The target is a bacterial DUF433 domain-containing protein: MGMSFEKGPLMLELDRITQQPEVMGGKACIRGMRVTVSTVVGQIGAGYTVDEVLADYPYLEREDIMQALRYAAWRAEEREVQLAGGT

The starting binder is a nanobody (VHH): QWQLVESGGGLVQAGGSLRLSCTASGFDFDDYDMGWYRQTAGNEREWVAFITYGGLPFYADSVKGRFTISRDNAKNTVYLQMNSLKPEDTAVYYCAALSYIGDVPDKYWGQGTPVTVSS

Here is the predicted structure of the unmutated complex.
Amino acid sequence: MGMSFEKGPLMLELDRITQQPEVMGGKACIRGMRVTVSTVVGQIGAGYTVDEVLADYPYLEREDIMQALRYAAWRAEEREVQLAGGT
Amino acid sequence: QWQLVESGGGLVQAGGSLRLSCTASGFDFDDYDMGWYRQTAGNEREWVAFITYGGLPFYADSVKGRFTISRDNAKNTVYLQMNSLKPEDTAVYYCAALSYIGDVPDKYWGQGTPVTVSS
Repeated sequence: MGMSFEKGPLMLELDRITQQPEVMGGKACIRGMRVTVSTVVGQIGAGYTVDEVLADYPYLEREDIMQALRYAAWRAEEREVQLAGGT
Repeated sequence: QWQLVESGGGLVQAGGSLRLSCTASGFDFDDYDMGWYRQTAGNEREWVAFITYGGLPFYADSVKGRFTISRDNAKNTVYLQMNSLKPEDTAVYYCAALSYIGDVPDKYWGQGTPVTVSS
């Protein structure tokens, strides 16, 4: 379809996600910080609430956490192509 | 062996200015995000300002436009320029280094430097 200006719809909406080759080994981070998306998502997955994460990372905002989760959801949509005969 | 030493606190009249410094040793300062926090009696520490390893600053709403965080990597030092000080800025100010080392992400604190703003 005619989306020549976008690499994916969610990435244009994710203005708080930054990724540079020299930062945290190229991992996706929050607003230029060394706080990675995987760190934020991992805290939520470990059972911490959004408010508990914000208490530990007071320089983050709620939308940072929401965008980290949306980024992770977008990444999880990728399909793996399994090679025939692998087992 | 990590050490953060704050200085520059003191007594100042409302409307005045102070510059806090925090000198780091025992780690590669250039690779760390740095922050300033403050604490008043009977309360938990409150975040004030944060600066990325690359120099991008962020501020709590209560200090935006009055405080400026900066860093000098050649001196292993982070600064907090506090202007237009108010009595509610009275607190002990703490420097913090924020990073992951090996398997243990942690936050390293300095000893604190007291600031008193008189009306």

The site is mostly loop, centred on target residues R31 to R34 and Y57 to Y59. The binder's CDR1 meets target R34 through D31 and D33, its CDR2 covers target M33 and its neighbours, and its CDR3 and framework W47 close around target Y59. Numbering runs sequentially along each chain, without an antibody scheme. All structures and binding changes here come from computation, and none is measured at the bench.

The first variant makes Y53->T in CDR2, where the tyrosine lies against target V23 and R34. What follows is an enhancement of predicted binding, and this becomes the current lead. The threonine only grazes R34, so the contacts do not explain the gain, though they suggest the ring is dispensable.

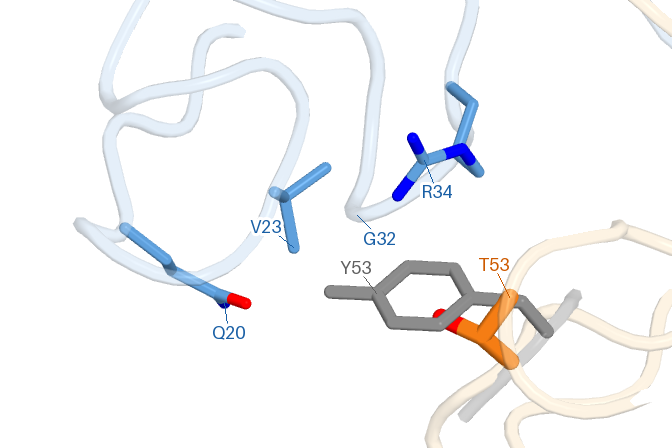
Y53->T, with the old side chain in gray, the new one in orange, and target Q20, V23, G32 and R34 in blue. Only one of the repeated predictions is pictured each time, with dashes for its possible hydrogen bonds; the description keeps to bonds found in a majority of the models.

In CDR3, P105 rests on target Y57. If P105->F is introduced, the computed verdict is weaker binding, so the proline stays. The phenylalanine reaches target V35 and T39 as well as Y57, and a backbone hydrogen bond to Y57 appears. Whatever the ring costs is not evident from these added contacts.

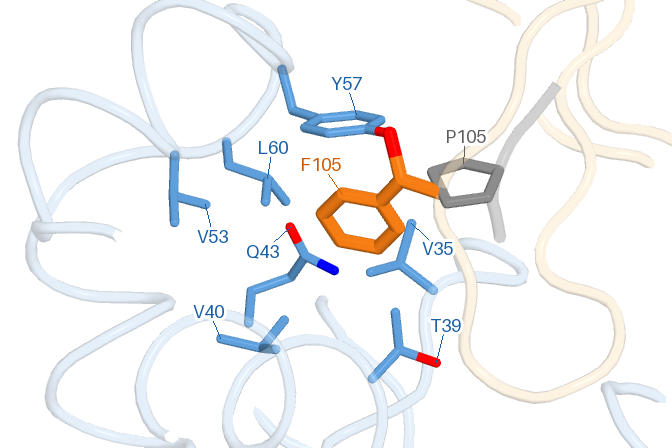
P105->F among target residues including V35, T39 and Y57.

P105->R replaces the same proline on target Y57 with a long, charged side chain. Where this mutation is made, predicted affinity falls steeply, and the current lead stands. The variant cannot be placed reliably on the target, which leaves no contacts to interpret.

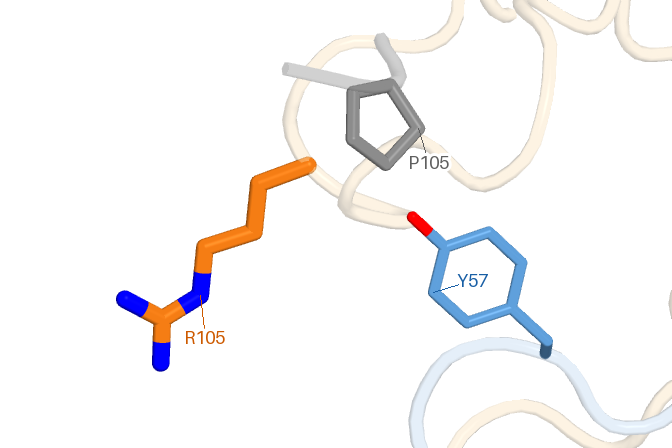
P105->R beside target Y57, with the variant laid onto the earlier design's pose.

Y100->M changes a CDR3 tyrosine that lies against target R34 and V35 and hydrogen bonds to target Y59. This variant loses modelled affinity and is set aside. Methionine keeps R34 and V35 and adds target T39, but makes no bond to Y59. A flexible, nonpolar chain may be a poor substitute for a ring with a polar tip.

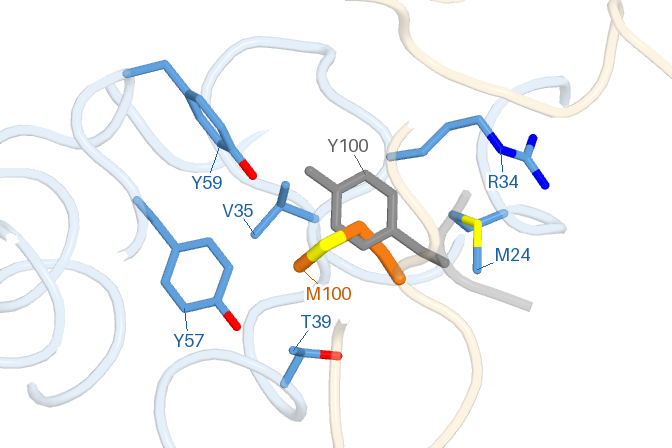
Y100->M with target R34, V35, T39 and Y59.

Also in CDR3, L98->Y puts a ring where leucine touches target Y59. This variant is predicted to bind far more strongly than the current lead, and takes its place. The new tyrosine has the same partner, while binder P105 loses its contact with target Y57. My inference is that a broad aromatic side chain fits against Y59 better than a branched aliphatic one.

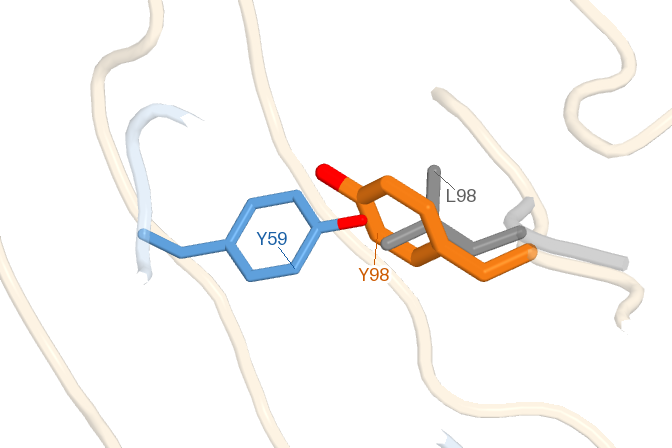
L98->Y next to target Y59.

In this background, binder Y100 sits against target M24 and R34. Y100->F, which removes only its hydroxyl, is expected to weaken binding and is not kept. The ring stays on R34 but trades M24 for target V35 and Y57. The tyrosine no longer shows a hydrogen bond in the current lead, so the hydroxyl may matter more for how the ring sits or is solvated than for any particular bond.

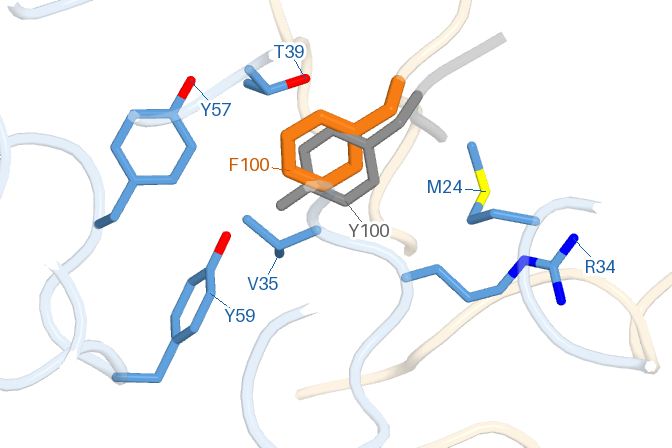
Y100->F with target M24, R34, V35 and Y57.

The binder is next changed by F58->K, at a CDR2 ring that lies across target R31 and M33. The predicted result is a severe impairment, with no trustworthy pose, and the phenylalanine stays. Lysine plausibly fails because it gives up a flat hydrophobic face and brings positive charge close to an arginine.

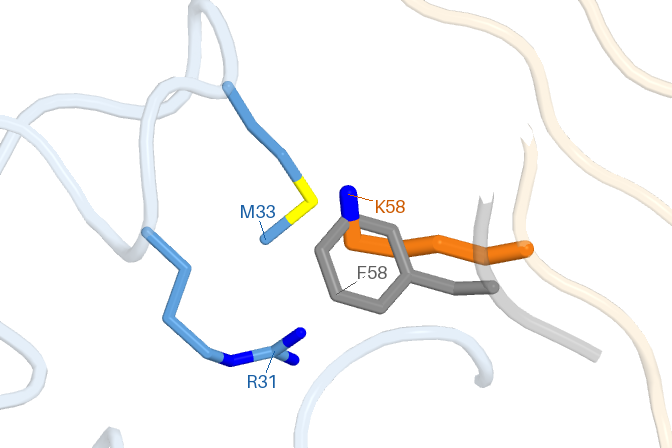
F58->K beside target R31 and M33.

Binder F50, also in CDR2, contacts both target M33 and Y59. If F50->W is introduced, the modelled verdict is much weaker binding, and the mutation is dropped. No dependable complex emerges. I suspect the space between those target side chains accommodates a phenyl ring but not the larger indole.

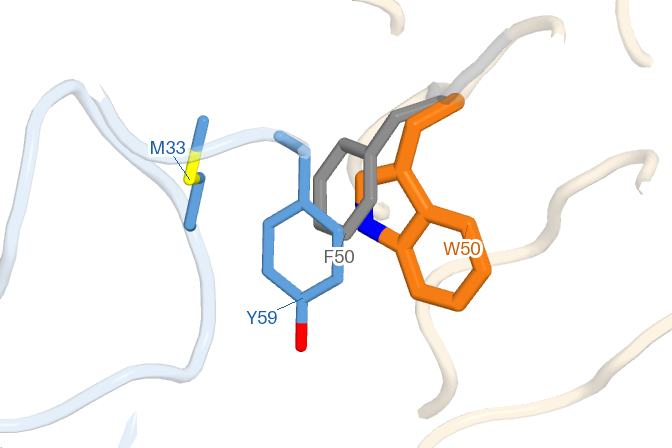
F50->W with target M33 and Y59, the variant superimposed on the earlier design's pose.

F58->I and Y100->F come together, altering the ring on target R31 and M33 and the ring on target M24 and R34. With both made, computed affinity drops sharply, and neither is kept. The isoleucine only brushes target R31, M33 and Y59. Binder F100 holds M24 and R34 and adds target T39, and binder P105 regains target Y57. Since Y100->F alone costs less, the isoleucine probably adds to the damage by covering M33 and R31 less well than a ring does.

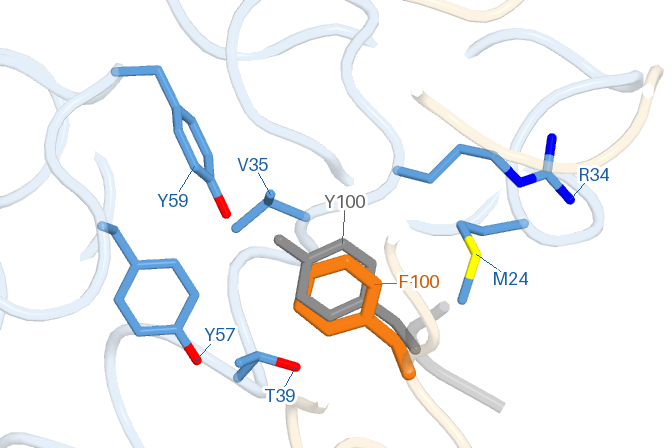
Y100->F with target M24, R34 and T39.

Another variant pairs Y32->L in CDR1 with P105->R in CDR3, at positions that have no consistent target contact in the current lead. It gains predicted affinity, and both mutations are carried forward. The leucine just skims target R34. The arginine forms a salt bridge with target D56, hydrogen bonds to that residue's backbone and to target Y59, and lies along target Y57. Elsewhere, binder D31 and D33 form salt bridges with R34, D33 giving up its earlier packing and backbone bond there, and binder D103 pairs with target K27.

Better charge pairing across the interface is a plausible reason, but neither mutation can take the credit alone. The same arginine fares very poorly without Y32->L and L98->Y, so its value appears to depend on the surrounding sequence.

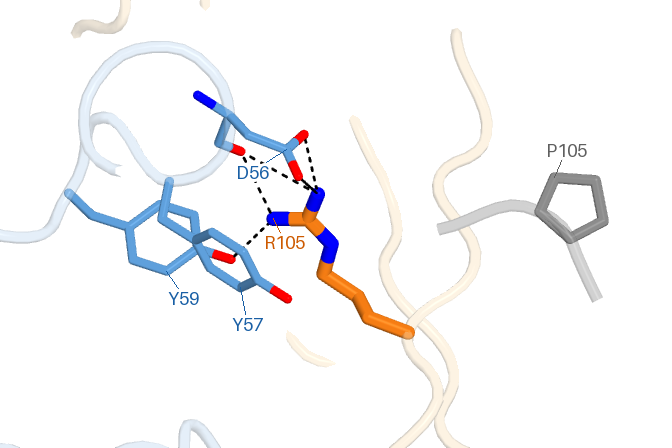
P105->R with target D56, Y57 and Y59, the old binder laid onto the new pose.

D103->F replaces the CDR3 aspartate that now pairs with target K27 and hydrogen bonds to target T36. The variant is predicted to bind much more weakly than the current lead and is discarded. Phenylalanine leans on target S38 instead, and binder D31 and D33 lose their salt bridges to target R34. D33 returns to its earlier contacts and binder T52 settles on target G32, apparently without compensating. The aspartate may therefore help hold the wider polar network in register.

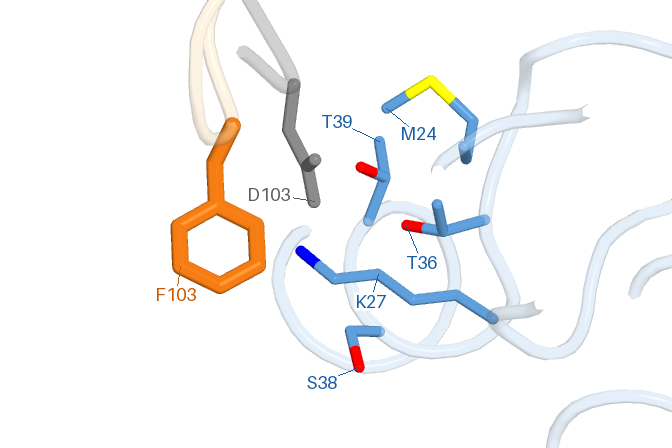
D103->F near target K27, T36 and S38.

L56->I changes a CDR2 residue in glancing contact with target R31 and G32, while R105->K changes the arginine engaging target D56, Y57 and Y59. Together they are expected to weaken binding greatly, and the current lead is unchanged. There is no reliable pose to inspect. Lysine keeps the charge but may be unable to reproduce the guanidinium's spread of hydrogen bonds, although the beta-branched isoleucine could also be responsible.

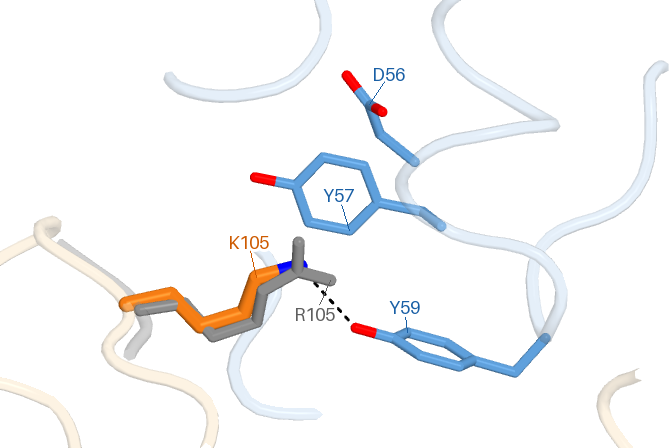
R105->K beside target D56, Y57 and Y59.

The binder is then changed by D33->A and D103->R, at the aspartate paired with target R34 and the one holding target K27 and T36. What follows is a large loss of predicted binding, so both aspartates stay. The variant finds no convincing placement. Removing an acid from beside R34 and setting a positive charge near K27 could each hurt, and their effects cannot be separated here.

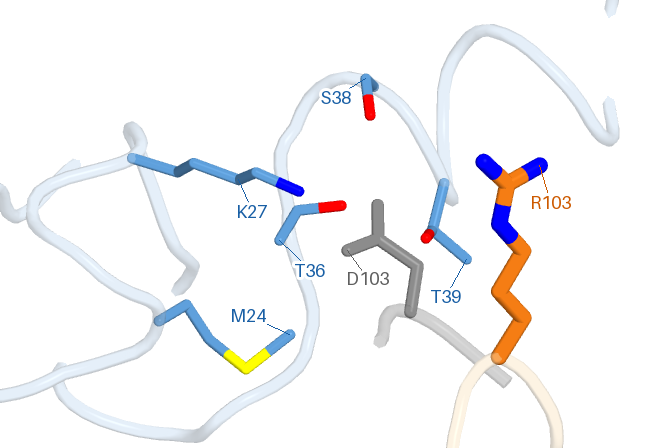
D103->R near target K27 and T36, with the variant overlaid on the earlier design's pose.

Binder D31 makes a backbone hydrogen bond and a salt bridge to target R34, and binder Y100 rests on that same arginine. If D31->A and Y100->E are introduced, the computed verdict is impairment, and the pair is left behind. Alanine retains the backbone bond, while glutamate takes up a salt bridge to R34 and touches target M24. The pose shifts, however: binder D33 trades its salt bridge for its earlier contacts, binder T52 meets target G32, and binder D103 lets go of target K27 and T36. The new charge pair seemingly does not repay those lost.

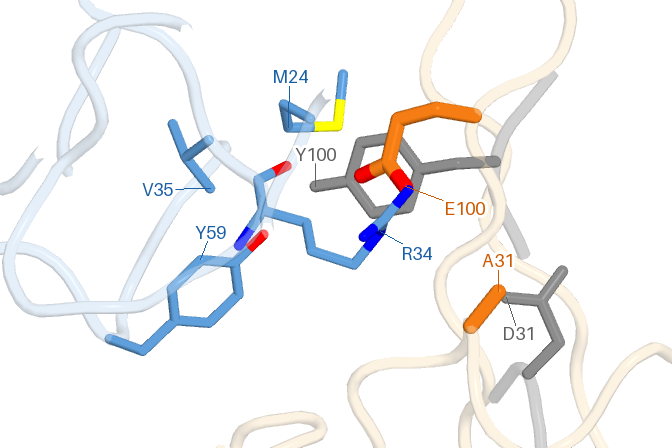
Y100->E and D31->A with target M24, R34, V35 and Y59.

T52->N alters a CDR2 residue lightly touching target G32 and M33, and comes with Y98->L, which restores the original residue against target Y59. Where these are made, modelled affinity falls a long way, and neither is adopted. The asparagine hydrogen bonds to the backbone of G32, and the leucine still meets Y59. Given the large predicted gain from L98->Y alone, losing that ring is the likelier cause, though the asparagine is never tested separately.

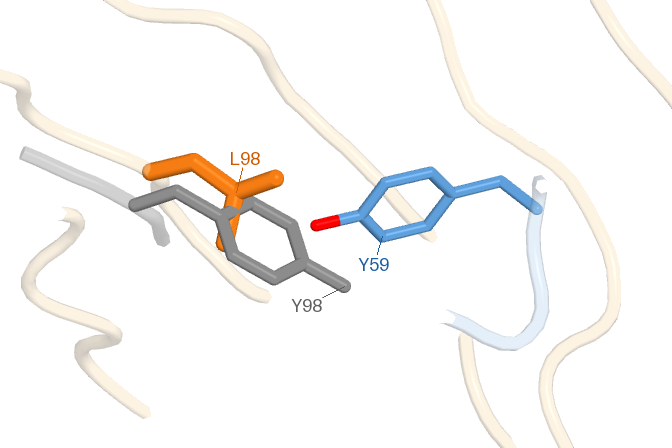
Y98->L next to target Y59.

F58->Y adds a hydroxyl to the ring on target R31 and M33, and D103->Y replaces the aspartate bound to target K27 and T36. This double variant loses predicted affinity and is not retained. Binder Y58 preserves the packing and adds a hydrogen bond to the backbone of R31. Binder Y103 moves onto target S38, and the salt bridges from binder D31 and D33 to target R34 disappear, just as with D103->F. That resemblance points to position 103. The loss is milder here, but either tyrosine could account for the difference.

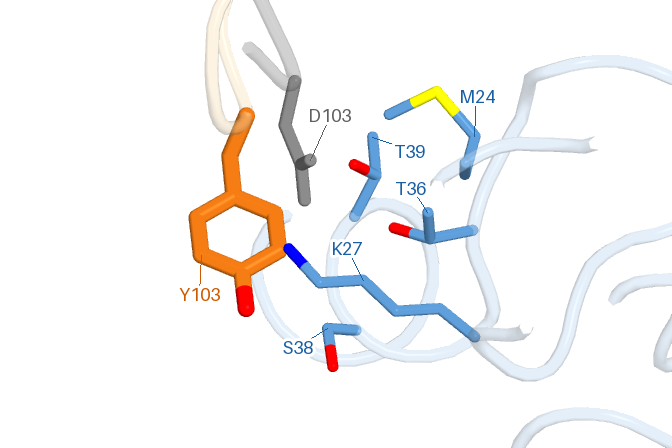
D103->Y near target K27, T36 and S38.

The best design overall carries Y32->L, Y53->T, L98->Y and P105->R, and is predicted to bind far better than the start, with a confidently modelled interface. Its sequence is: QWQLVESGGGLVQAGGSLRLSCTASGFDFDDLDMGWYRQTAGNEREWVAFITTGGLPFYADSVKGRFTISRDNAKNTVYLQMNSLKPEDTAVYYCAAYSYIGDVRDKYWGQGTPVTVSS

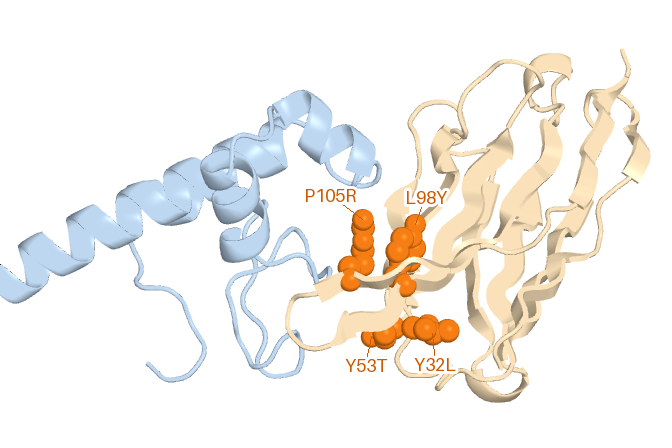
The whole final complex, with the target in pale blue, the binder in pale orange, and side chains that differ from the start as orange spheres.

The predictions favor a binder that gathers aromatic side chains around target M33, P58 and Y59. In the binder, framework Y37 and W47 cover target P58, F50 spans target M33 and Y59, and F58 lies across target R31 and M33. Tyrosine at binder position 98, against target Y59, gives the clearest single gain. Tyrosine is also preferred at position 100, beside target R34, whereas position 53 does better with the smaller threonine.

Around that core, the predictions favor complementary charges: aspartates at binder positions 31 and 33 for target R34, an aspartate at 103 for target K27 and T36, and an arginine at 105 for target D56, the last supported only alongside binder L32 and Y98. They argue against enlarging binder F50 to tryptophan, removing the ring at 58 or 98, and replacing the acid at 103 with an aromatic or basic residue. Even conservative swaps need caution at this site, and extra contacts alone do not promise better predicted binding.